The target is a DUF2007 domain-containing protein from Gammaproteobacteria.

Target sequence: MKPVYHPQNTIEAHLIRGMLAQQGIECVIQGEYLQGGLGELPMAGTLAVLVSENTFDSAREIIASYEQSLLA

Starting antibody Fv (heavy chain H: and light chain L:, each numbered sequentially; target residues carry no prefix): VH: QVQLVESGPALVKPTQTLTLTCSFSGFSLSTSGYLVSWIRQPPGKALEWLALIHALFITDYSSSLKTRLTISKDTSKSQVVLTMTNMDPVDTATYYCARMDLRLSDDEEGSTLWGRGTLVTVSS VL: QPVLTQPPSASGTPGQRVTISCSGSSSNDRINDVSWYQQVPGTAPKLLIYGNNNRPSGVPDRFSGSKSATSASLAISGLQSEDEADYYCAAFDVSPYLATVFGGGTKLTVL

Modelled complex:
């Protein structure tokens, strides 16, 4: 599993998951439950979308298209 | 400045199809930065989310109403359209569209901005 | 569809601190990216809190949000008469979609 994108929040994370799923690419969102729990770890807000090595290049292409469409 | 305005019929008869339009200005759905959602509120009752649309790839619907809803966009007209079939008197509500900033960044009006709403009454 | 539960009402006197809870119906239905909305009667809802605990520009710092794994809380300190309104929590249901779920709302009365 390799990180393909670092979303700013869980909404963006799940949008990316949906975009990848439409192309048959499965992913894992790492760090999601740390966003709401301020418990013992002050590292809240570090999210990553992970895909398999076999799908990394395809996933990066989709995400690059998304990134180019943002007003940034 | 960002604005969203809902428009559609004020009165619909049972079994008819409702079509609502969200007309917006001050942002574009030709970019991937925003979502538009539809939410309704029956008089004196709670908010109920209906559907969302994103500029590029994603639509999603309330699971309980999914078979009755279709959301679409017309980027050239700066509009989002919601269609709801087989209307019933229990569907009487104020219908809102709202824009969400996908990045949830702070701005003067916040990361989520609502239209004023439009009341739709379903009565025979 | 997941249910977010809020108390139907809450009350306080001017200057006091009031909290409004928002909880999921199942331990497996984690709530995440919680937002809070204020609705003055006759108006559209207004965003108070997003991303569990962030305030948009223009929202007074006496409004604050917090969250655990399955619940969230809105706190209002220094309660004022204009805080009398309905308050809604919202969260995303991420299985399998990016659906929004609203709580049932809490009517806050300022005594």
């Amino acid at each position: 599993m390799k990180p393909v994108y670092h979303p700013q929040n869980t909404i963006e994370a799940h949008l990316i998951r949906g975009m990848l799923a439409q192309q048959g690419i499965e992913c894992v969102i790492q760090g999601e439950y740390l966003q709401g729990g301020l418990g013992e770890l002050p590292m809240a807000g570090t999210l990553a979308v992970l895909v398999s090595e076999n799908t990394f290049d395809s996933a990066r292409e989709i995400i690059a298209s998304y990134e180019q469409s943002l007003l940034a | 400045q960002v604005q969203l305005v809902e428009s559609g019929p004020a009165l619909v008869k049972p079994t008819q199809t409702l079509t609502l339009t969200c007309s917006f200005s001050g942002f574009s759905l030709s970019t991937s930065g925003y979502l538009v959602s539809w939410i309704r509120q029956p008089p004196g009752k709670a908010l109920e989310w209906l559907a969302l649309i994103h500029a590029l790839f994603i639509t999603d619907y309330s699971s309980s109403l999914k078979t009755r809803l279709t959301i679409s966009k017309d980027t050239s007209k700066s509009q989002v359209v919601l269609t709801m079939t087989n209307m019933d008197p229990v569907d009487t509500a104020t219908y809102y569209c709202a824009r969400m900033d996908l990045r949830l960044s702070d701005d003067e009006e916040g990361s989520t901005l609502w239209g004023r709403g439009t009341l739709v009454t379903v009565s025979s | 569809q997941p249910v977010l539960t809020q108390p139907p009402s809450a009350s306080g006197t001017p200057g006091q601190r009031v909290t409004i809870s928002c909880s999921g119906s199942s331990s497996n239905d984690r709530i995440n990216d919680v937002s809070w909305y204020q609705q003055v009667p006759g108006t559209a809802p207004k965003l108070l809190i997003y991303g569990n605990n962030n305030r948009p520009s223009g929202v007074p710092d006496r409004f604050s949000g917090s969250k655990s794994a399955t619940s969230a809380s809105l706190a209002i300190s220094g309660l004022q008469s204009e805080d009398e309104a309905d308050y809604y929590c919202a969260a995303f249901d991420v299985s399998p979609y990016l659906a929004t779920v609203f709580g049932g709302g809490t009517k806050l009365t300022v005594l």

All structures and binding changes here are computed predictions, not measurements.

## Step 1: H:R103I, L:D33T, L:V94S

With H:R103I in CDR-H3, L:D33T in CDR-L1 and L:V94S in CDR-L3, computed binding goes down. In the starting design, H:Arg103 forms a salt bridge with Glu12, L:Asp33 hydrogen-bonds to Thr10, and L:Val94 rests against His14, all on one target helix. The variant has no reliable predicted pose, so its contacts cannot be compared. The starting design remains the incumbent, the best so far.

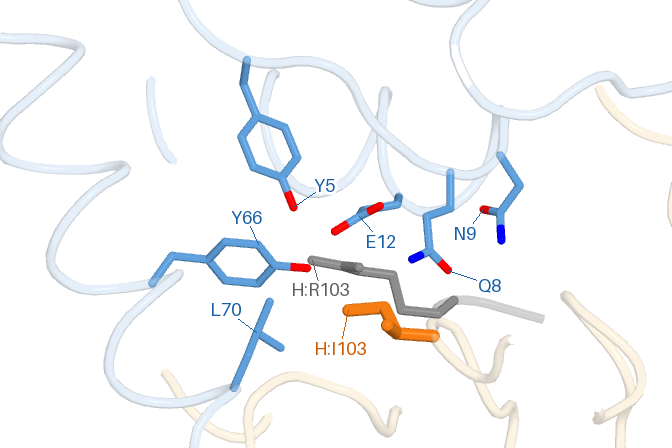
H:R103I near Gln8, Asn9 and Glu12, with the old side chain gray, the new one orange and target residues blue. Each close-up shows one of several predicted models, with close polar atoms joined by dashes; some don't hold up in repeat predictions, and the text doesn't count them.

## Step 2: H:H54D, H:L56T

The CDR-H2 pair H:H54D and H:L56T ranks lower and is dropped. H:His54 packs against Leu15, whereas H:Asp54 only grazes it. H:Thr56 gains contacts with Met19 and Gln22, but the pose shifts and H:Ile58 also loses Leu15. A carboxylate is plausibly a poor neighbor for this hydrophobic patch.

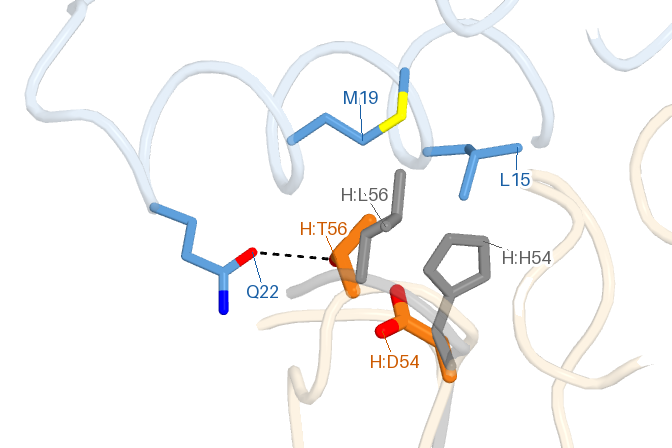
H:L56T and H:H54D near Leu15, Met19 and Gln22, with the old binder laid onto the new pose.

## Step 3: H:L56M, H:I58V, H:L102I

Predicted affinity increases with H:L56M and H:I58V in CDR-H2 and H:L102I in CDR-H3. Where H:Leu56 only brushes Ser69, the long, flexible H:Met56 reaches Met19 and Tyr66, spanning two target helices. H:Val58 keeps Leu15 and trades Gly18 and Gln22 for Met19. H:Ile102 retains Leu15 and a backbone hydrogen bond to Asn9 while adding Glu12. Better hydrophobic fit is a likely explanation, though no swap is isolated. This design becomes the incumbent.

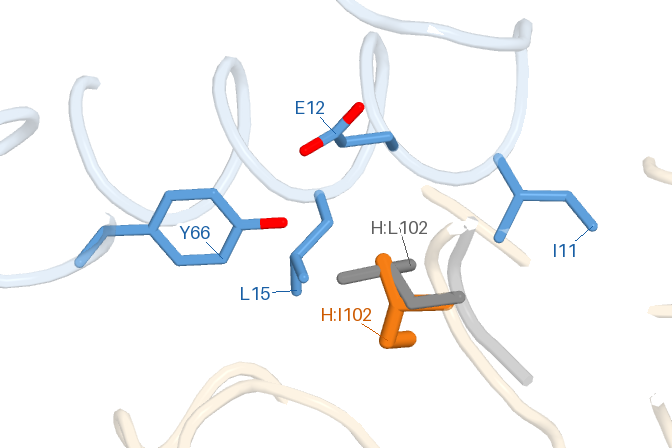
H:L102I beside Ile11, Glu12, Leu15 and Tyr66.

## Step 4: H:G33R, H:F57D

H:G33R in CDR-H1 and H:F57D in CDR-H2 bring a predicted gain, and both are kept. Position H:33 skims Leu70 before and after, and H:57 loses its backbone hydrogen bond to Gln22. The backbones of H:Met56 and H:Val58 now bond to Gln22 instead, and H:Thr31 bonds to the Ser69 backbone. The benefit may therefore come indirectly, from how the loops settle.

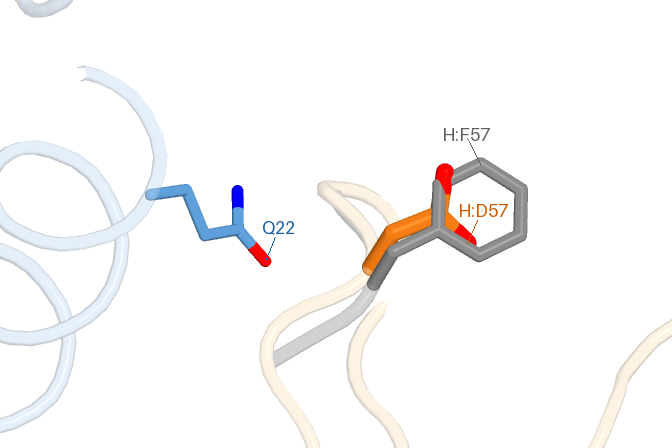
H:F57D beside Gln22.

## Step 5: H:S32G, L:F92W, L:T100L

The modelled interaction gets stronger with H:S32G in CDR-H1 and L:F92W and L:T100L in CDR-L3. H:Ser32 packs against and hydrogen-bonds to Tyr66 and Ser69 on the target's C-terminal helix; H:Gly32 holds Ser69 through its backbone alone. L:Trp92 offers Ile11 a broader aromatic face than phenylalanine does, while L:100 stays off the target. Glycine may ease a close approach and tryptophan may cover Ile11 better, but their effects cannot be separated. All three carry forward.

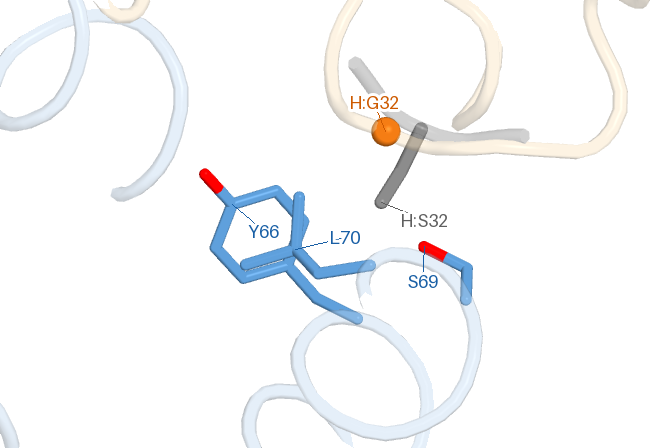
H:S32G beside Tyr66, Ser69 and Leu70.

## Step 6: H:G32Y, H:I102M, L:V94T

Combining H:G32Y, H:I102M and L:V94T sends computed binding sharply down. H:Tyr32 packs against Tyr66 and Ser69, but H:His54 and H:Met56 lose Tyr66, and H:Thr31 loses its bond to Ser69. H:Met102 gives up Ile11, and L:Thr94 leaves Thr10 to hydrogen-bond with Glu32. The new ring may be crowding out its neighbors. The incumbent stays.

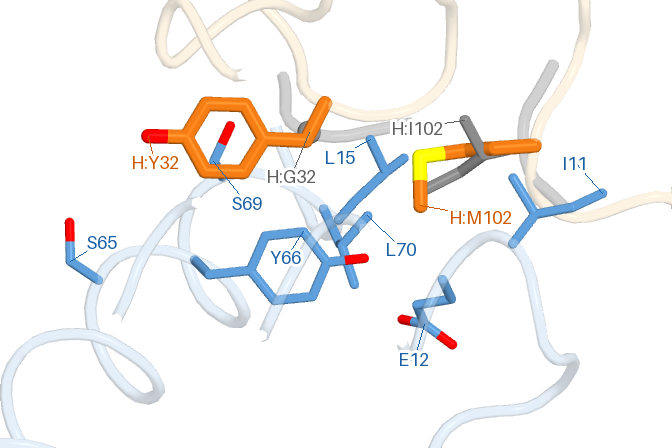
H:I102M and H:G32Y with Ile11, Glu12, Leu15, Tyr66 and Ser69.

## Step 7: H:G32F, H:M56I

H:G32F with H:M56I ranks far lower and is discarded. H:Phe32 also lies against Tyr66 and Ser69, while the shorter, branched H:Ile56 keeps Met19 but not Tyr66. The pose shifts, and again H:His54 loses Tyr66 and H:Thr31 loses its bond to Ser69. The repeated pattern suggests too little room for a ring at H:32.

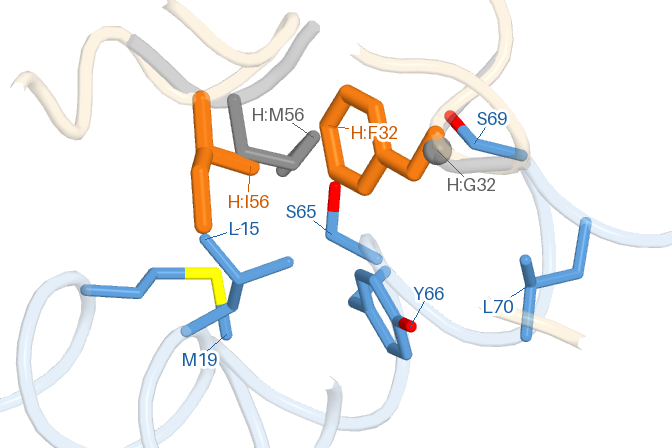
H:M56I and H:G32F with Leu15, Met19, Tyr66 and Ser69.

## Step 8: H:S30R, H:R103Y, H:L104V

Predicted affinity is about level after H:S30R in CDR-H1 and H:R103Y and H:L104V in CDR-H3, so none is kept. H:Tyr103 replaces the Glu12 salt bridge with hydrogen bonds to Glu12 and Tyr66, and packs against Gln8, Glu12 and Leu70. A polar aromatic may thus stand in for arginine. H:30 remains marginal to Ser69, and H:104 loses only a faint contact with Asn9.

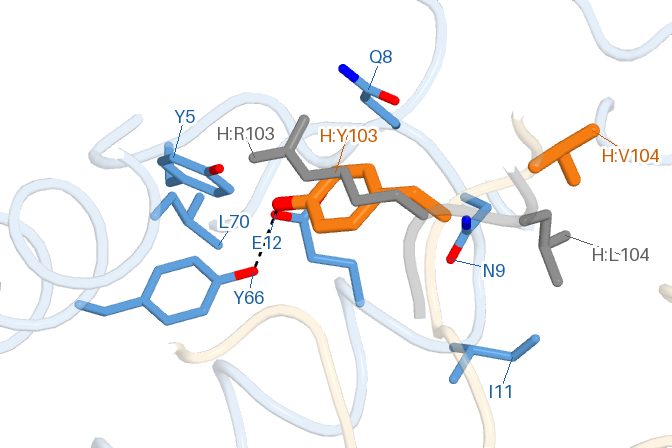
H:R103Y and H:L104V near Gln8, Asn9, Glu12, Tyr66 and Leu70.

## Step 9: H:S30N, H:T31V, L:R30L

H:S30N and H:T31V in CDR-H1, with L:R30L in CDR-L1, leave computed binding essentially unchanged. Lacking a hydroxyl, H:Val31 loses threonine's bond to Ser69 and leans on Ala72. A new backbone bond from H:Gly32 to Ser69 may compensate. H:30 still only brushes Ser69, and L:30 loses a glancing contact with Glu32. The incumbent holds.

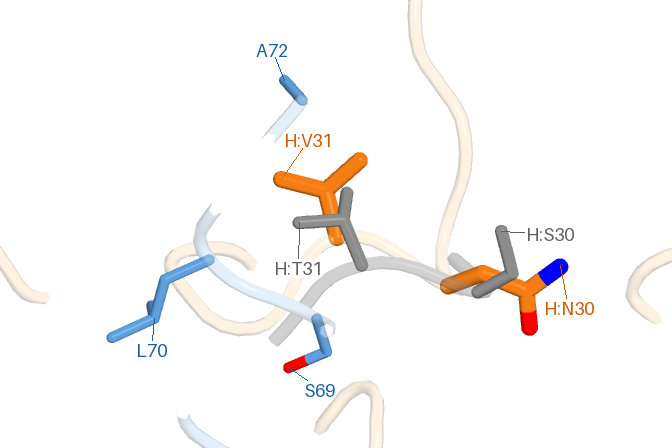
H:T31V and H:S30N near Ser69, Leu70 and Ala72.

## Step 10: H:I102S, L:N32Y

Pairing H:I102S with L:N32Y in CDR-L1 gives no clear predicted change, and neither is adopted. H:Ser102 keeps the backbone bond to Asn9 but loses isoleucine's packing against Ile11, Glu12 and Leu15. L:Tyr32 reaches Thr10 and Gln35, where asparagine has no steady contact. A loss and a gain may cancel, or both may be small.

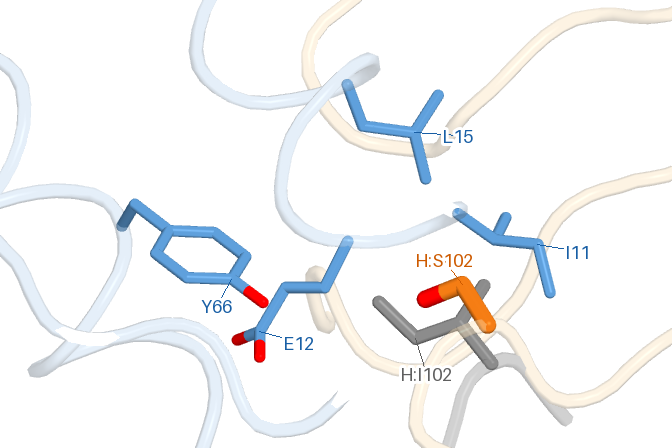
H:I102S beside Ile11, Glu12, Leu15 and Tyr66.

## Step 11: H:G32E, L:N52S

H:G32E, together with L:N52S in CDR-L2, produces a large predicted loss. L:52 is away from the target in both designs, which points to H:32. H:Glu32 packs against Tyr66 and Ser69 and hydrogen-bonds to Ser69, yet H:Thr31 loses Ser69 and H:Met56 loses Tyr66. Since charged and aromatic replacements fare alike, size is the likely problem. The incumbent keeps its glycine.

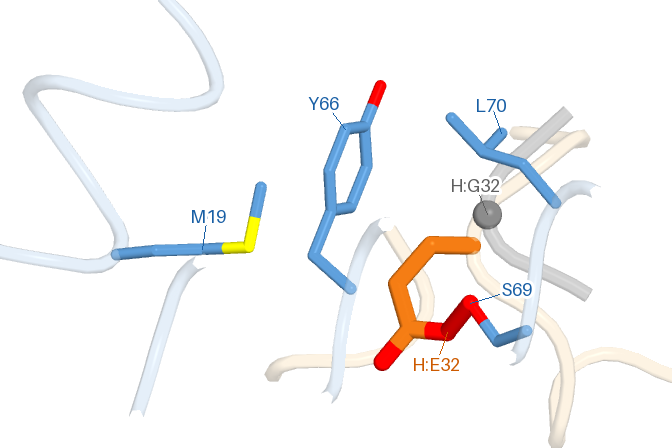
H:G32E near Met19, Tyr66, Ser69 and Leu70.

## Step 12: H:R33V, L:V94N

The modelled interaction weakens with H:R33V and L:V94N, and both are set aside. H:Val33 packs against Leu70, which arginine only skims. L:Asn94, however, gives up valine's packing on Thr10 and His14 for a hydrogen bond to Glu32. Such a bond competes with water and may not repay the lost packing.

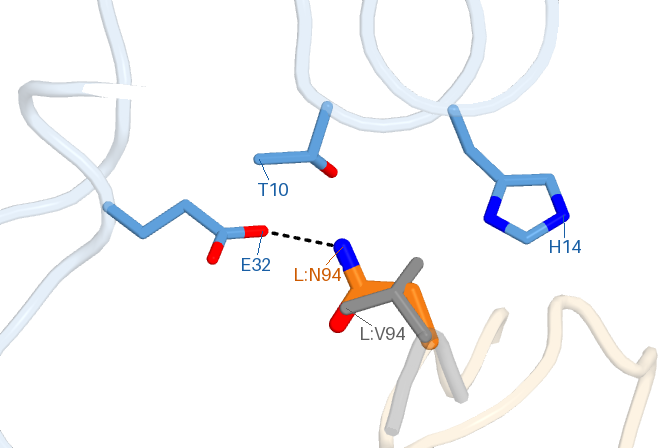
L:V94N near Thr10, His14 and Glu32.

## Step 13: H:R33Q, L:V94I, L:L98W

H:R33Q, with L:V94I and L:L98W in CDR-L3, ranks below the incumbent and is dropped. H:Gln33 stays marginal to Leu70. L:Ile94 keeps His14 but trades Thr10 for Glu32, while L:Trp98 keeps Leu15 but trades Ile11 for His14. L:Pro96 also loses its backbone bond to Arg17. The larger side chains may upset the loop's fit along the helix.

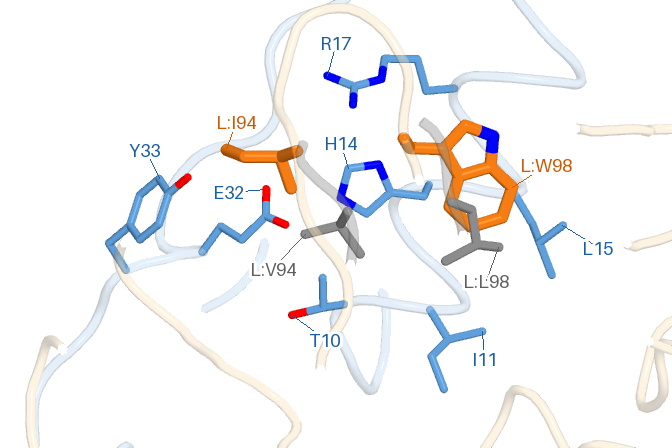
L:V94I and L:L98W with Thr10, Ile11, His14, Leu15, Arg17 and Glu32.

## Step 14: H:T31N, H:T59K

Computed binding goes up with H:T31N in CDR-H1 and H:T59K in CDR-H2. H:Thr31 hydrogen-bonds to the backbone of Ser69; the longer H:Asn31 bonds to that of the terminal Ala72, and H:Gly32 gains a backbone-to-backbone bond with Ser69. This may secure the end of the helix better, despite H:Asp57 losing a bond to Gln22. H:59 has no steady contact either way, though lysine could act through its charge. The pair joins the incumbent.

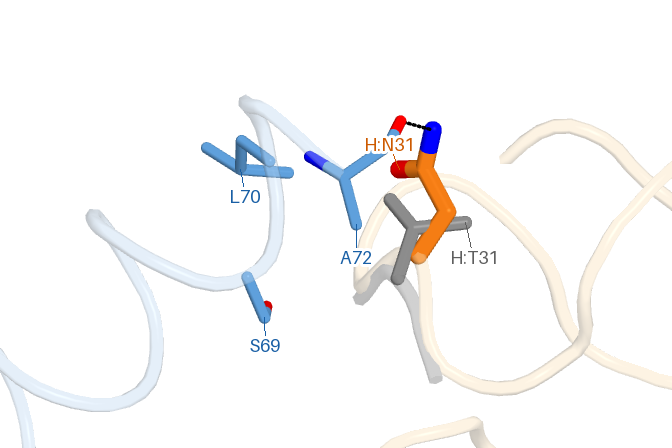
H:T31N near Ser69, Leu70 and Ala72.

## Step 15: H:L104G, H:D107S, L:R30G

H:L104G and H:D107S in CDR-H3, with L:R30G, rank about even with the incumbent and are not kept. H:Leu104 only grazes Asn9, the other two have no steady contact, and none of the replacements engages the target. These side chains seem to contribute little.

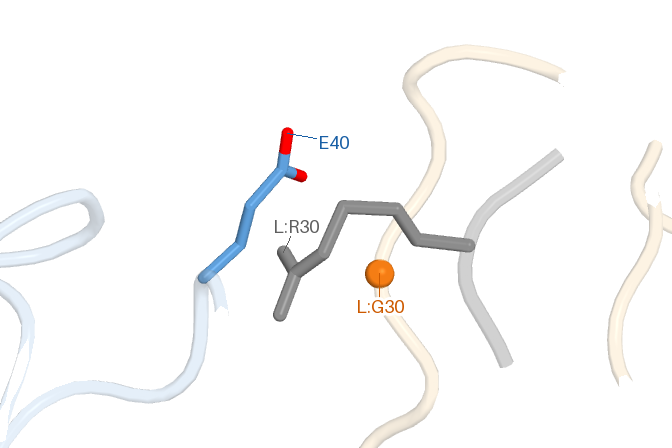
L:R30G with Glu40.

## Step 16: H:D57E, L:P96R, L:L98Y

Predicted affinity decreases with H:D57E, L:P96R and L:L98Y, so the incumbent stands. H:57 remains at the edge of Gln22, and L:Arg96 loses proline's slight contact with Arg17. L:Tyr98 keeps Leu15 and adds His14 and Gly18 but, like tryptophan, abandons Ile11. Leucine may fit this spot better than a ring, although removing proline could also loosen CDR-L3.

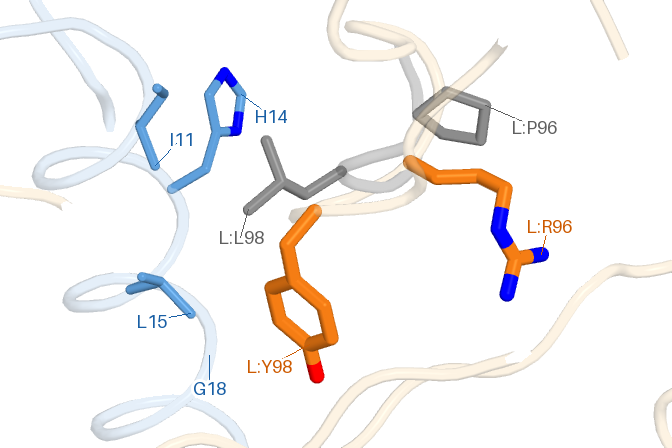
L:L98Y and L:P96R near Ile11, His14, Leu15 and Gly18.

## Step 17: H:R103N, L:W92M

A predicted loss follows H:R103N and L:W92M, and neither carries forward. H:Asn103 just brushes Gln8 and Asn9, losing arginine's salt bridge to Glu12 and its packing on Gln8 and Leu70. L:Met92 still meets Ile11, but with a narrower side chain than tryptophan, and L:Asp33 loses Ile11. Either swap could be responsible.

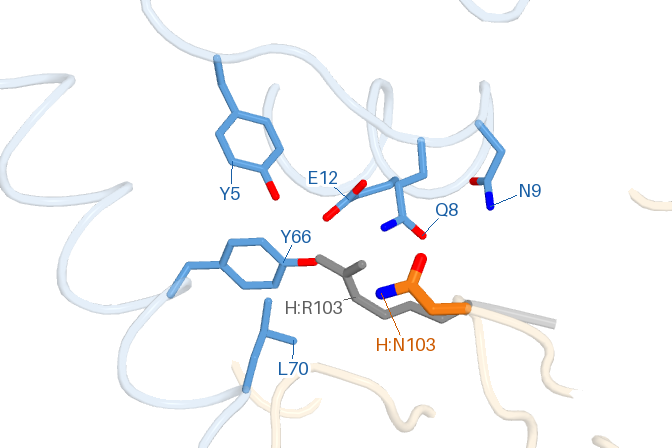
H:R103N near Gln8, Asn9, Glu12 and Leu70.

## Step 18: H:N31Q, H:D57S, H:R103D

After H:N31Q, H:D57S and H:R103D, the modelled interaction is about as strong as before, and the incumbent stays. H:Gln31 packs against Ala72 instead of bonding to it, and H:57 still only skims Gln22. H:Asp103 loses the salt bridge and retains just a faint contact with Gln8. The contacts do not explain the even outcome, but it suggests that the salt bridge is dispensable and shifts suspicion in step 17 toward L:W92M.

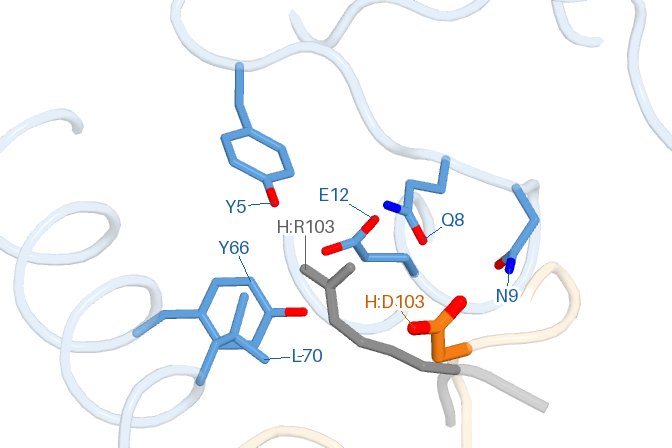
H:R103D near Gln8, Asn9, Glu12 and Leu70.

## The resulting design

The best design is the incumbent from step 14, which combines the swaps of steps 3, 4, 5 and 14. It has a confidently predicted interface and ranks far above the start in computed binding.

Final sequence: VH: QVQLVESGPALVKPTQTLTLTCSFSGFSLSNGRYLVSWIRQPPGKALEWLALIHAMDVKDYSSSLKTRLTISKDTSKSQVVLTMTNMDPVDTATYYCARMDIRLSDDEEGSTLWGRGTLVTVSS VL: QPVLTQPPSASGTPGQRVTISCSGSSSNDRINDVSWYQQVPGTAPKLLIYGNNNRPSGVPDRFSGSKSATSASLAISGLQSEDEADYYCAAWDVSPYLALVFGGGTKLTVL

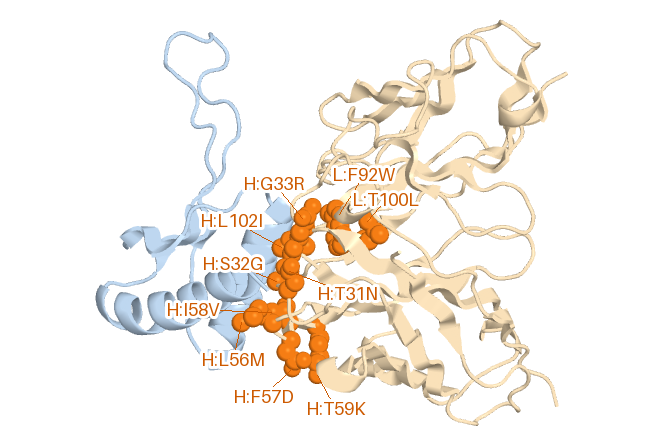
The whole final complex, with the target pale blue, the binder pale orange and side chains that differ from the start as orange spheres.

## What the target wants

The predictions favor well-fitted hydrophobic cover for Ile11, Leu15 and Met19. That means a broad aromatic, tryptophan, at L:92, leucine at L:98, and compact branched side chains at L:94, H:58 and H:102, although serine at H:102 is tolerated alongside L:Tyr32. H:His54 and the long H:Met56 link this patch to Tyr66.

At the C-terminal helix, they favor close backbone contact: glycine at H:32 against Ser69, with H:Asn31 bonding to Ala72. Arginine at H:33 is worth keeping, though its contacts do not show why. H:Arg103 pairs with Glu12, but designs with tyrosine or aspartate there rank about the same. H:30, H:104, H:107 and L:30 appear permissive.

The clearest thing to avoid is a large side chain at H:32, which appears in every large predicted loss. Designs with aspartate at H:54, rings at L:98 or replacements for L:Val94 also rank lower. Because every step combines swaps, these preferences are inferences, strongest where a pattern repeats. On this target, a new contact seems to be worth little if it displaces the neighboring ones.